The binder covers a surface built mainly from beta strands, together with the neighboring face of a helix and the first few residues of the chain. Hydrophobic side chains lie among charged and polar ones across this patch. It belongs to a bacterial UPF0033 domain-containing protein, and the binder is a nanobody.

Target sequence: MSAIVDATGLSCPQPVILTMNEIKKVGRGEITVLVDTVTSKENVSRAAIAQGWTLKSVEEEGETFRITITKS

Starting nanobody: EVQLVESGGGLVQPGGSLTLSCAASGFTVSDYGNAWYRQAPGKKRELVAGITTRGHTDYMDSVKGRFTISRDNAKNSVYLQMNSLRAEDTAVYYCATLRKKTTVIFAGNDYLWGQGTLVTVSS

A model of the two together, with the target as the first chain:
Amino acid sequence: MSAIVDATGLSCPQPVILTMNEIKKVGRGEITVLVDTVTSKENVSRAAIAQGWTLKSVEEEGETFRITITKS
Amino acid sequence: EVQLVESGGGLVQPGGSLTLSCAASGFTVSDYGNAWYRQAPGKKRELVAGITTRGHTDYMDSVKGRFTISRDNAKNSVYLQMNSLRAEDTAVYYCATLRKKTTVIFAGNDYLWGQGTLVTVSS
Repeated sequence: MSAIVDATGLSCPQPVILTMNEIKKVGRGEITVLVDTVTSKENVSRAAIAQGWTLKSVEEEGETFRITITKS
Repeated sequence: EVQLVESGGGLVQPGGSLTLSCAASGFTVSDYGNAWYRQAPGKKRELVAGITTRGHTDYMDSVKGRFTISRDNAKNSVYLQMNSLRAEDTAVYYCATLRKKTTVIFAGNDYLWGQGTLVTVSS
């Protein structure tokens, strides 16, 4: 685990912005991103993949989506 | 003054359990993200578990299912329940609280640190 990005309660485009900032900051590793809309889940996933990160998992926990991305 | 005080470390046999406590004073611990870090001899300090201001938790892979981070707002404290301990868990454990109200827990953040509590897992 390199970072936890809690983007719950945030509106577009903040979840993607926070995720991209963490991707830049750590460069590689594992980031867990928490969002609470389907739109944010899709946009964060797409943005991470576009930056060369792998989508390890997307889990639903109530109204929260837990997105785990990795890069070696 | 603001401070974090860890307690609960000690010597334990493999497979055993310990509960680490982190008492915060001078501020409300739930207003910030909280984390437990550990540092084994000769290794870099690593993020073990984190809990966000909204109560979401995450763990390093090697401790998932064995460790649980929690927060008791009435006692202004953060805990790490450690079960099924292994020799590789031997380290000094540090409680850490973010110095700013941010939703991101990251190893390079500016943290308030405790003094650390030693956990030794040995036969």

All structures and binding effects here are predicted, and none is measured. Each mutant is compared with the parent, the best design so far. Mutations are always in the binder, whose residues are numbered sequentially rather than by an antibody scheme.

At the start, the binder's CDR3 loop pairs backbone to backbone with target I4 and D6 and reaches the helix at E22, K25 and V26. Its CDR2 loop lies over target D6, T8, T32, L34 and R66.

The first mutant changes H to R at position 56 and D to W at position 58, both in CDR2, and ranks worse. In the parent, H56 rests against target D6, T8, L34 and T64. Binder D58 touches target M1, I4 and T32, hydrogen-bonds to T32 and forms a salt bridge with R66. The mutant cannot be placed reliably, and neither mutation can be blamed alone.

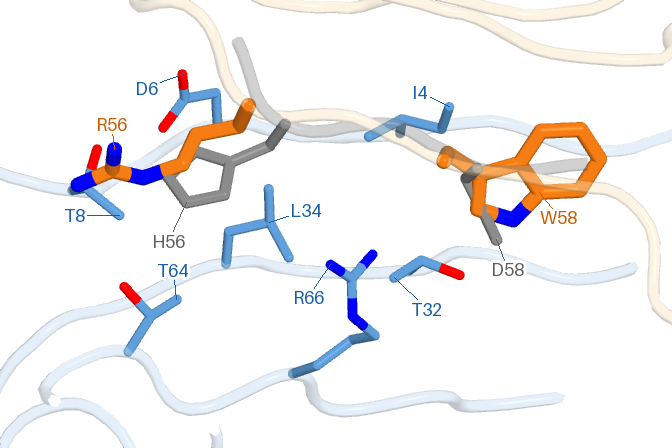
H to R at position 56 and D to W at position 58 near target D6, T32 and R66, with old side chains gray, new ones orange and target residues blue. Only one of the repeated predictions is pictured each time, with dashes for its possible hydrogen bonds; the text counts only contacts that most of the models share.

Changing F to W at position 106, in CDR3, has a positive predicted effect. Phenylalanine lies against target K25 and V26 on the helix. The larger indole keeps both and also reaches target A3, an added contact that probably explains the gain. This mutant becomes the parent.

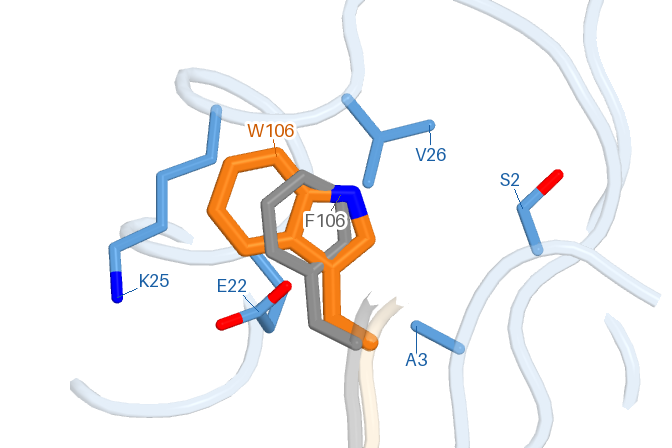
F to W at position 106, beside target A3, K25 and V26.

With T to R at position 52 and D to T at position 58, the modelled interaction gets much weaker. The parent's T52, in CDR2, sits against target D6 and hydrogen-bonds to it. The new arrangement is uncertain. Arginine may be too long for that spot, and threonine cannot replace the salt bridge to target R66, but their effects are not separable.

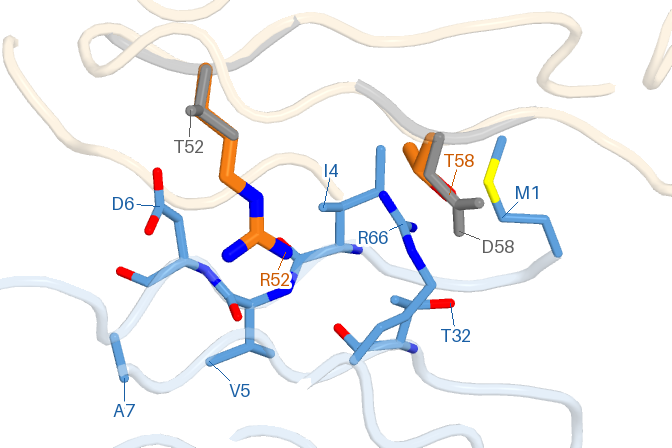
T to R at position 52 and D to T at position 58, overlaid on the parent's pose near target D6, T32 and R66.

V to I at position 104 is strongly disfavored by the calculation. This CDR3 valine fits against target V5 on the strand and E22 on the helix. No dependable structure emerges for the mutant, but such a penalty for one extra methylene suggests a tight space.

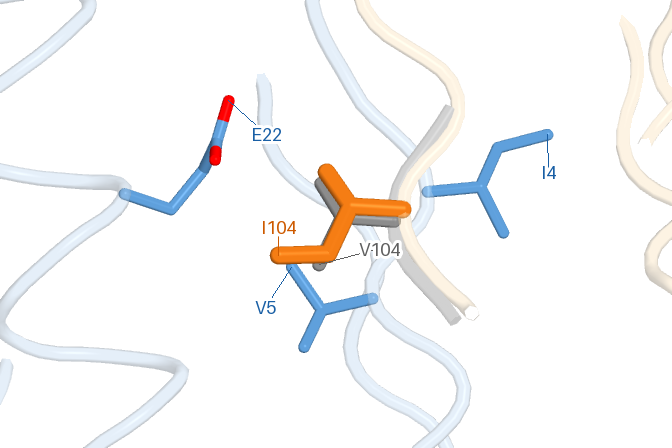
V to I at position 104, with target I4, V5 and E22.

A mutant with T to S at position 52 ranks far worse. Serine retains a hydroxyl that could bond to target D6, although its placement is unresolved. Threonine's methyl group may supply packing or help orient that hydroxyl.

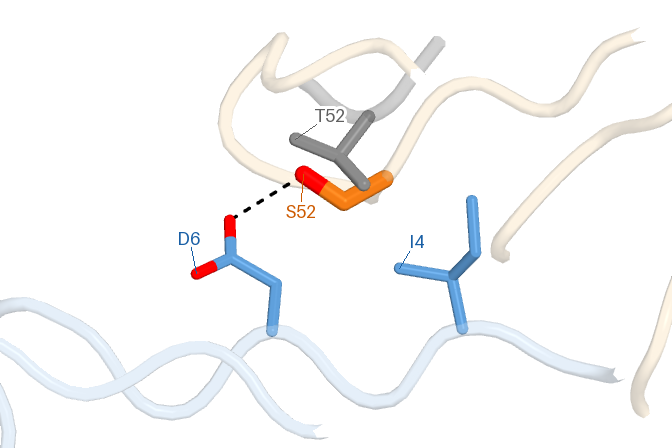
T to S at position 52, next to target I4 and D6.

For D to L at position 58, the predicted effect is large and negative. Leucine resembles aspartate in outline but can neither hydrogen-bond to target T32 nor pair with the charge of R66. Losing those interactions is a likely cause, though the model gives no trustworthy view of the new contacts.

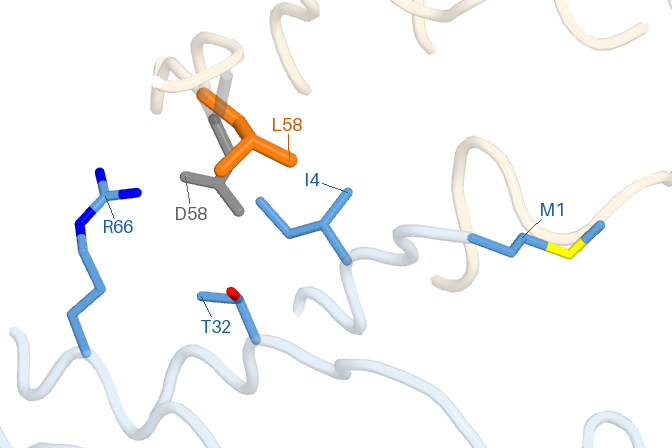
D to L at position 58, among target M1, I4, T32 and R66.

Combining D to F at position 58 with V to T at position 104 is expected to give a much weaker binder. Phenylalanine removes the charge facing target R66, while threonine puts a hydroxyl where valine meets target V5. Either could be costly, and how this mutant would sit is unclear.

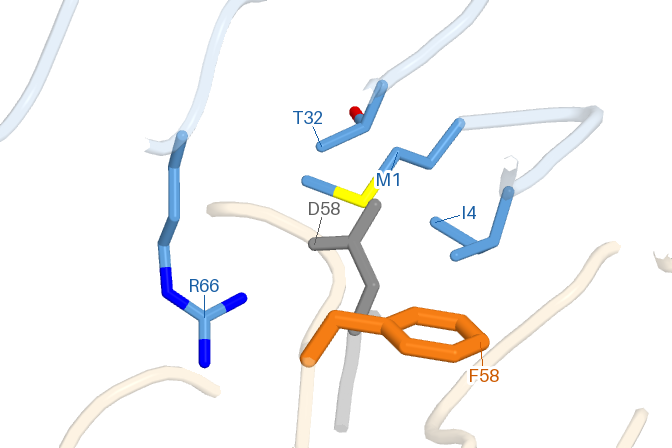
D to F at position 58, with target I4, T32 and R66.

W to L at position 106 makes the modelled interaction weaker. Leucine still touches target A3 and K25 but no longer reaches V26. It appears to give up helix packing without gaining anything in exchange.

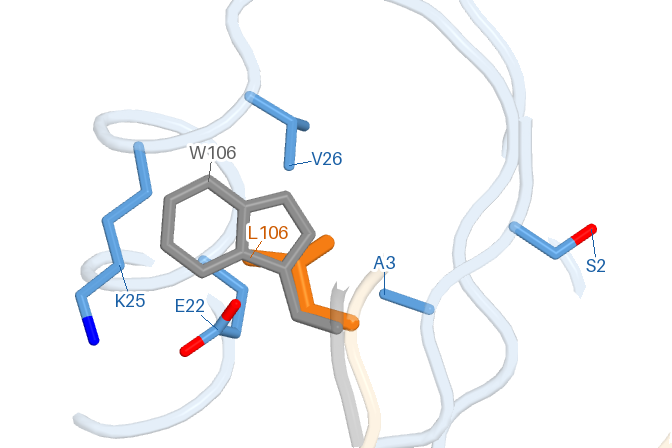
W to L at position 106, near target A3, K25 and V26.

The mutant carrying V to K at position 104 ranks far worse. Lysine might seem a natural partner for target E22, but the calculation settles on no reliable arrangement. As with isoleucine, a side chain larger than valine may not fit beside target V5, and burying a charge would add to the cost.

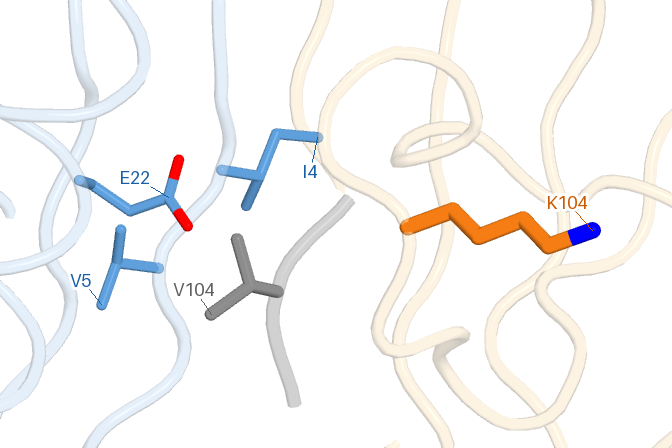
V to K at position 104, superimposed on the parent's pose with target V5 and E22.

T to P at position 103, in CDR3, is favored by the calculation. Proline gives up threonine's side-chain hydrogen bond to the backbone of target D6, but preserves the main-chain pairing and packing there and adds contact with target L18. That hydrophobic contact may account for the gain, perhaps helped by a stiffer loop. The new parent carries P103 and W106.

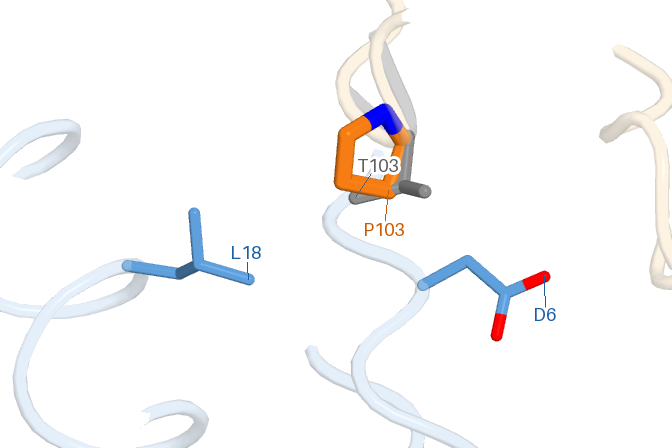
T to P at position 103, beside target D6 and L18.

After D to E at position 58, the modelled interaction is much weaker. Glutamate keeps the salt bridge with target R66 and the packing against M1, I4 and T32, but loses the hydrogen bond to T32. Charge alone seems insufficient: aspartate's shorter reach probably lets it serve both polar partners.

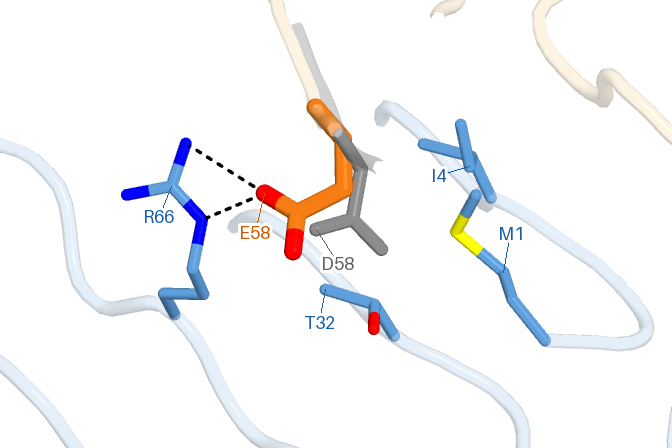
D to E at position 58, with target T32 and R66.

R to L at position 54, in CDR2, has a strongly negative predicted effect. Arginine lies along target D6 and T8, hydrogen-bonding to the side chain and backbone of T8, whereas leucine only grazes these residues. Binder H56 gains a hydrogen bond to target D6 but leaves T64, and binder P103 loses target L18. The site seems to need a long hydrogen-bond donor.

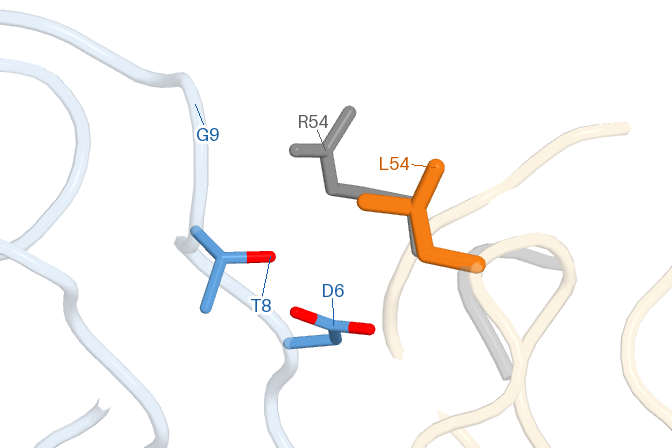
R to L at position 54, near target D6, T8 and G9.

With I to V at position 105, in CDR3, the design ranks far worse. Backbone pairing with target I4 survives, but the shorter side chain no longer rests on that residue. Binder R54 also loses its bond to the backbone of target T8, and binder V104 parts from target E22. Isoleucine's packing may therefore help seat both loops.

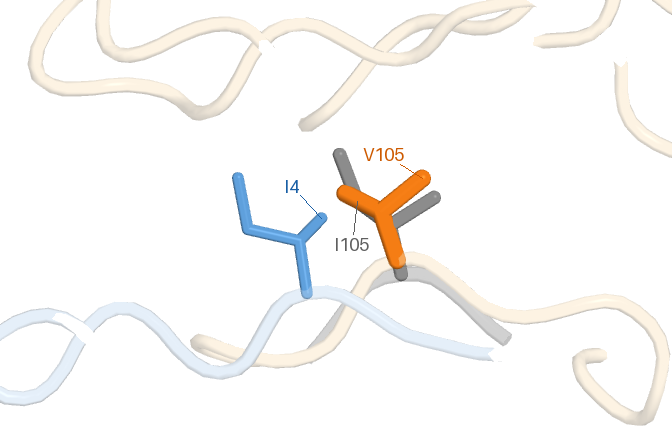
I to V at position 105, opposite target I4.

The calculation strongly disfavors I to Y at position 105. Tyrosine keeps the backbone pairing, but its side chain meets target D6 in place of I4. Binder D58 loses its hydrogen bond and packing with target T32, suggesting that the ring shifts the interface. Separating binder D61 from the like-charged target E30 evidently does not compensate.

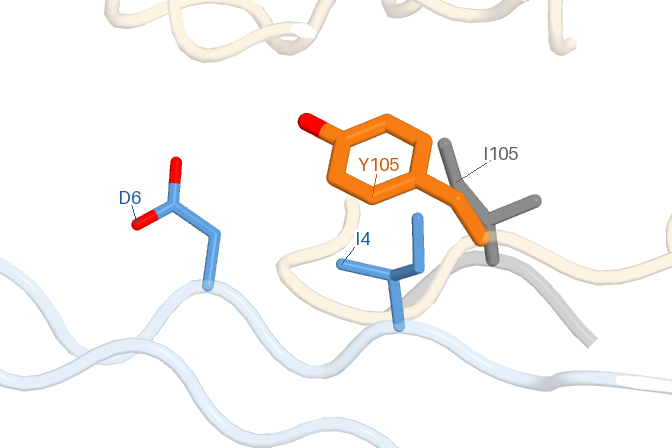
I to Y at position 105, with target I4 and D6.

Together, Y to R at position 59 and W to S at position 106 make the modelled interaction stronger. Serine trades tryptophan's packing for a hydrogen bond to target E22, and binder N109 gains one to target K25, so polar contacts may substitute for bulk on the helix. In CDR2, Y59 hardly reaches target M1, while R59 sits near the like charge of target R66, which does not explain a gain. Neither mutation can be credited alone, and both pass into the parent.

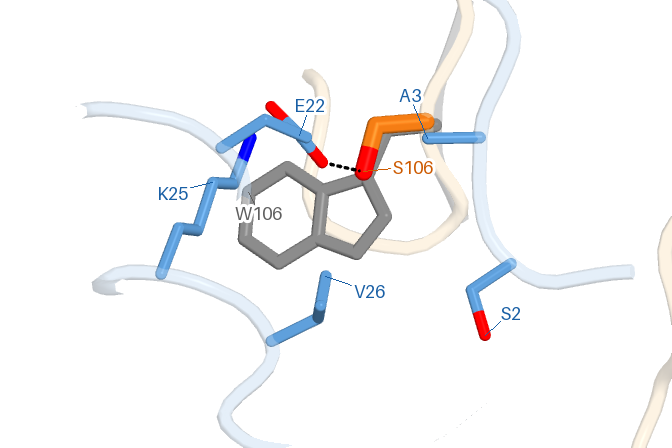
W to S at position 106, facing target E22, K25 and V26.

A mutant with D to I at position 58 and I to Y at position 105 is expected to be a far weaker binder. I58 touches target I4, T32 and L34 but lacks aspartate's polar bonds, while Y105 keeps both pairing and packing with target I4. Binder L47 and M60 gain contacts near the target's N terminus, yet binder T52 loses its hydrogen bond to target D6, and binder R54 and V104 lose packing on target T8 and V5, respectively. The nanobody appears to settle differently.

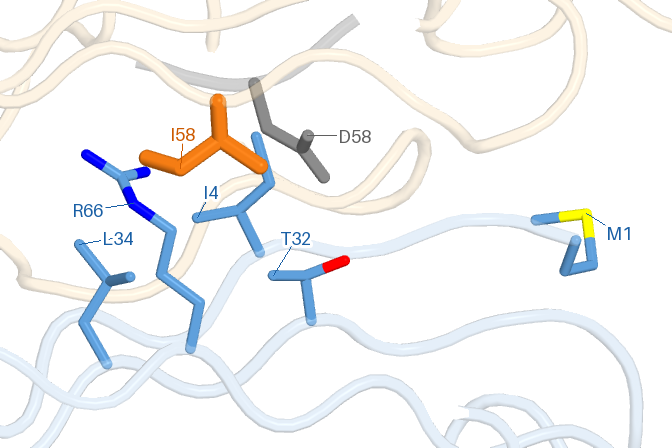
D to I at position 58, among target I4, T32, L34 and R66.

The best design overall differs from the start by R59, P103 and S106. It ranks far better than the start, and its interface is predicted with confidence.

Final nanobody: EVQLVESGGGLVQPGGSLTLSCAASGFTVSDYGNAWYRQAPGKKRELVAGITTRGHTDRMDSVKGRFTISRDNAKNSVYLQMNSLRAEDTAVYYCATLRKKTPVISAGNDYLWGQGTLVTVSS

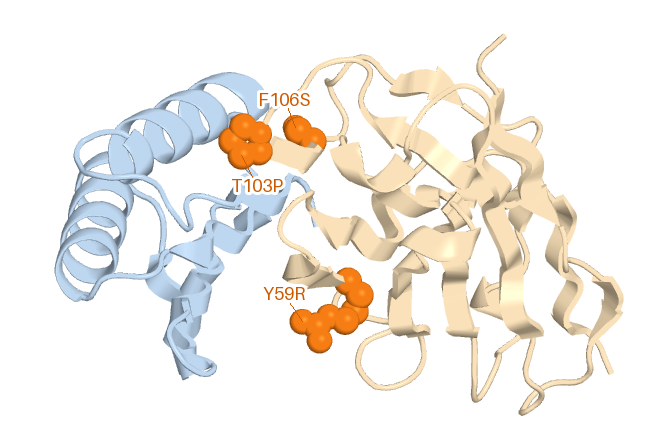
The final complex, with the target pale blue, the binder pale orange and side chains that differ from the start as orange spheres.

Against this target, the predictions favor a CDR3 that pairs with the target backbone, with binder P103, I105 and A107 meeting target D6, I4 and S2, respectively. They prefer proline at 103, compact valine at 104 and isoleucine at 105, where both a smaller and a larger side chain fare badly. Position 106 is more flexible in its demands: tryptophan leads the hydrophobic options tried, and hydrogen-bonding serine ranks higher still when accompanied by R59.

In CDR2, the predictions favor precise polar contacts: threonine at 52 for target D6, arginine at 54 for target T8, and aspartate at 58 for target T32 and R66. They argue against hydrophobic replacements at 54 or 58 and against lysine at 104. Even conservative swaps at 52, 58, 104 and 105 are best avoided, since a difference of one carbon at each carries a large predicted penalty.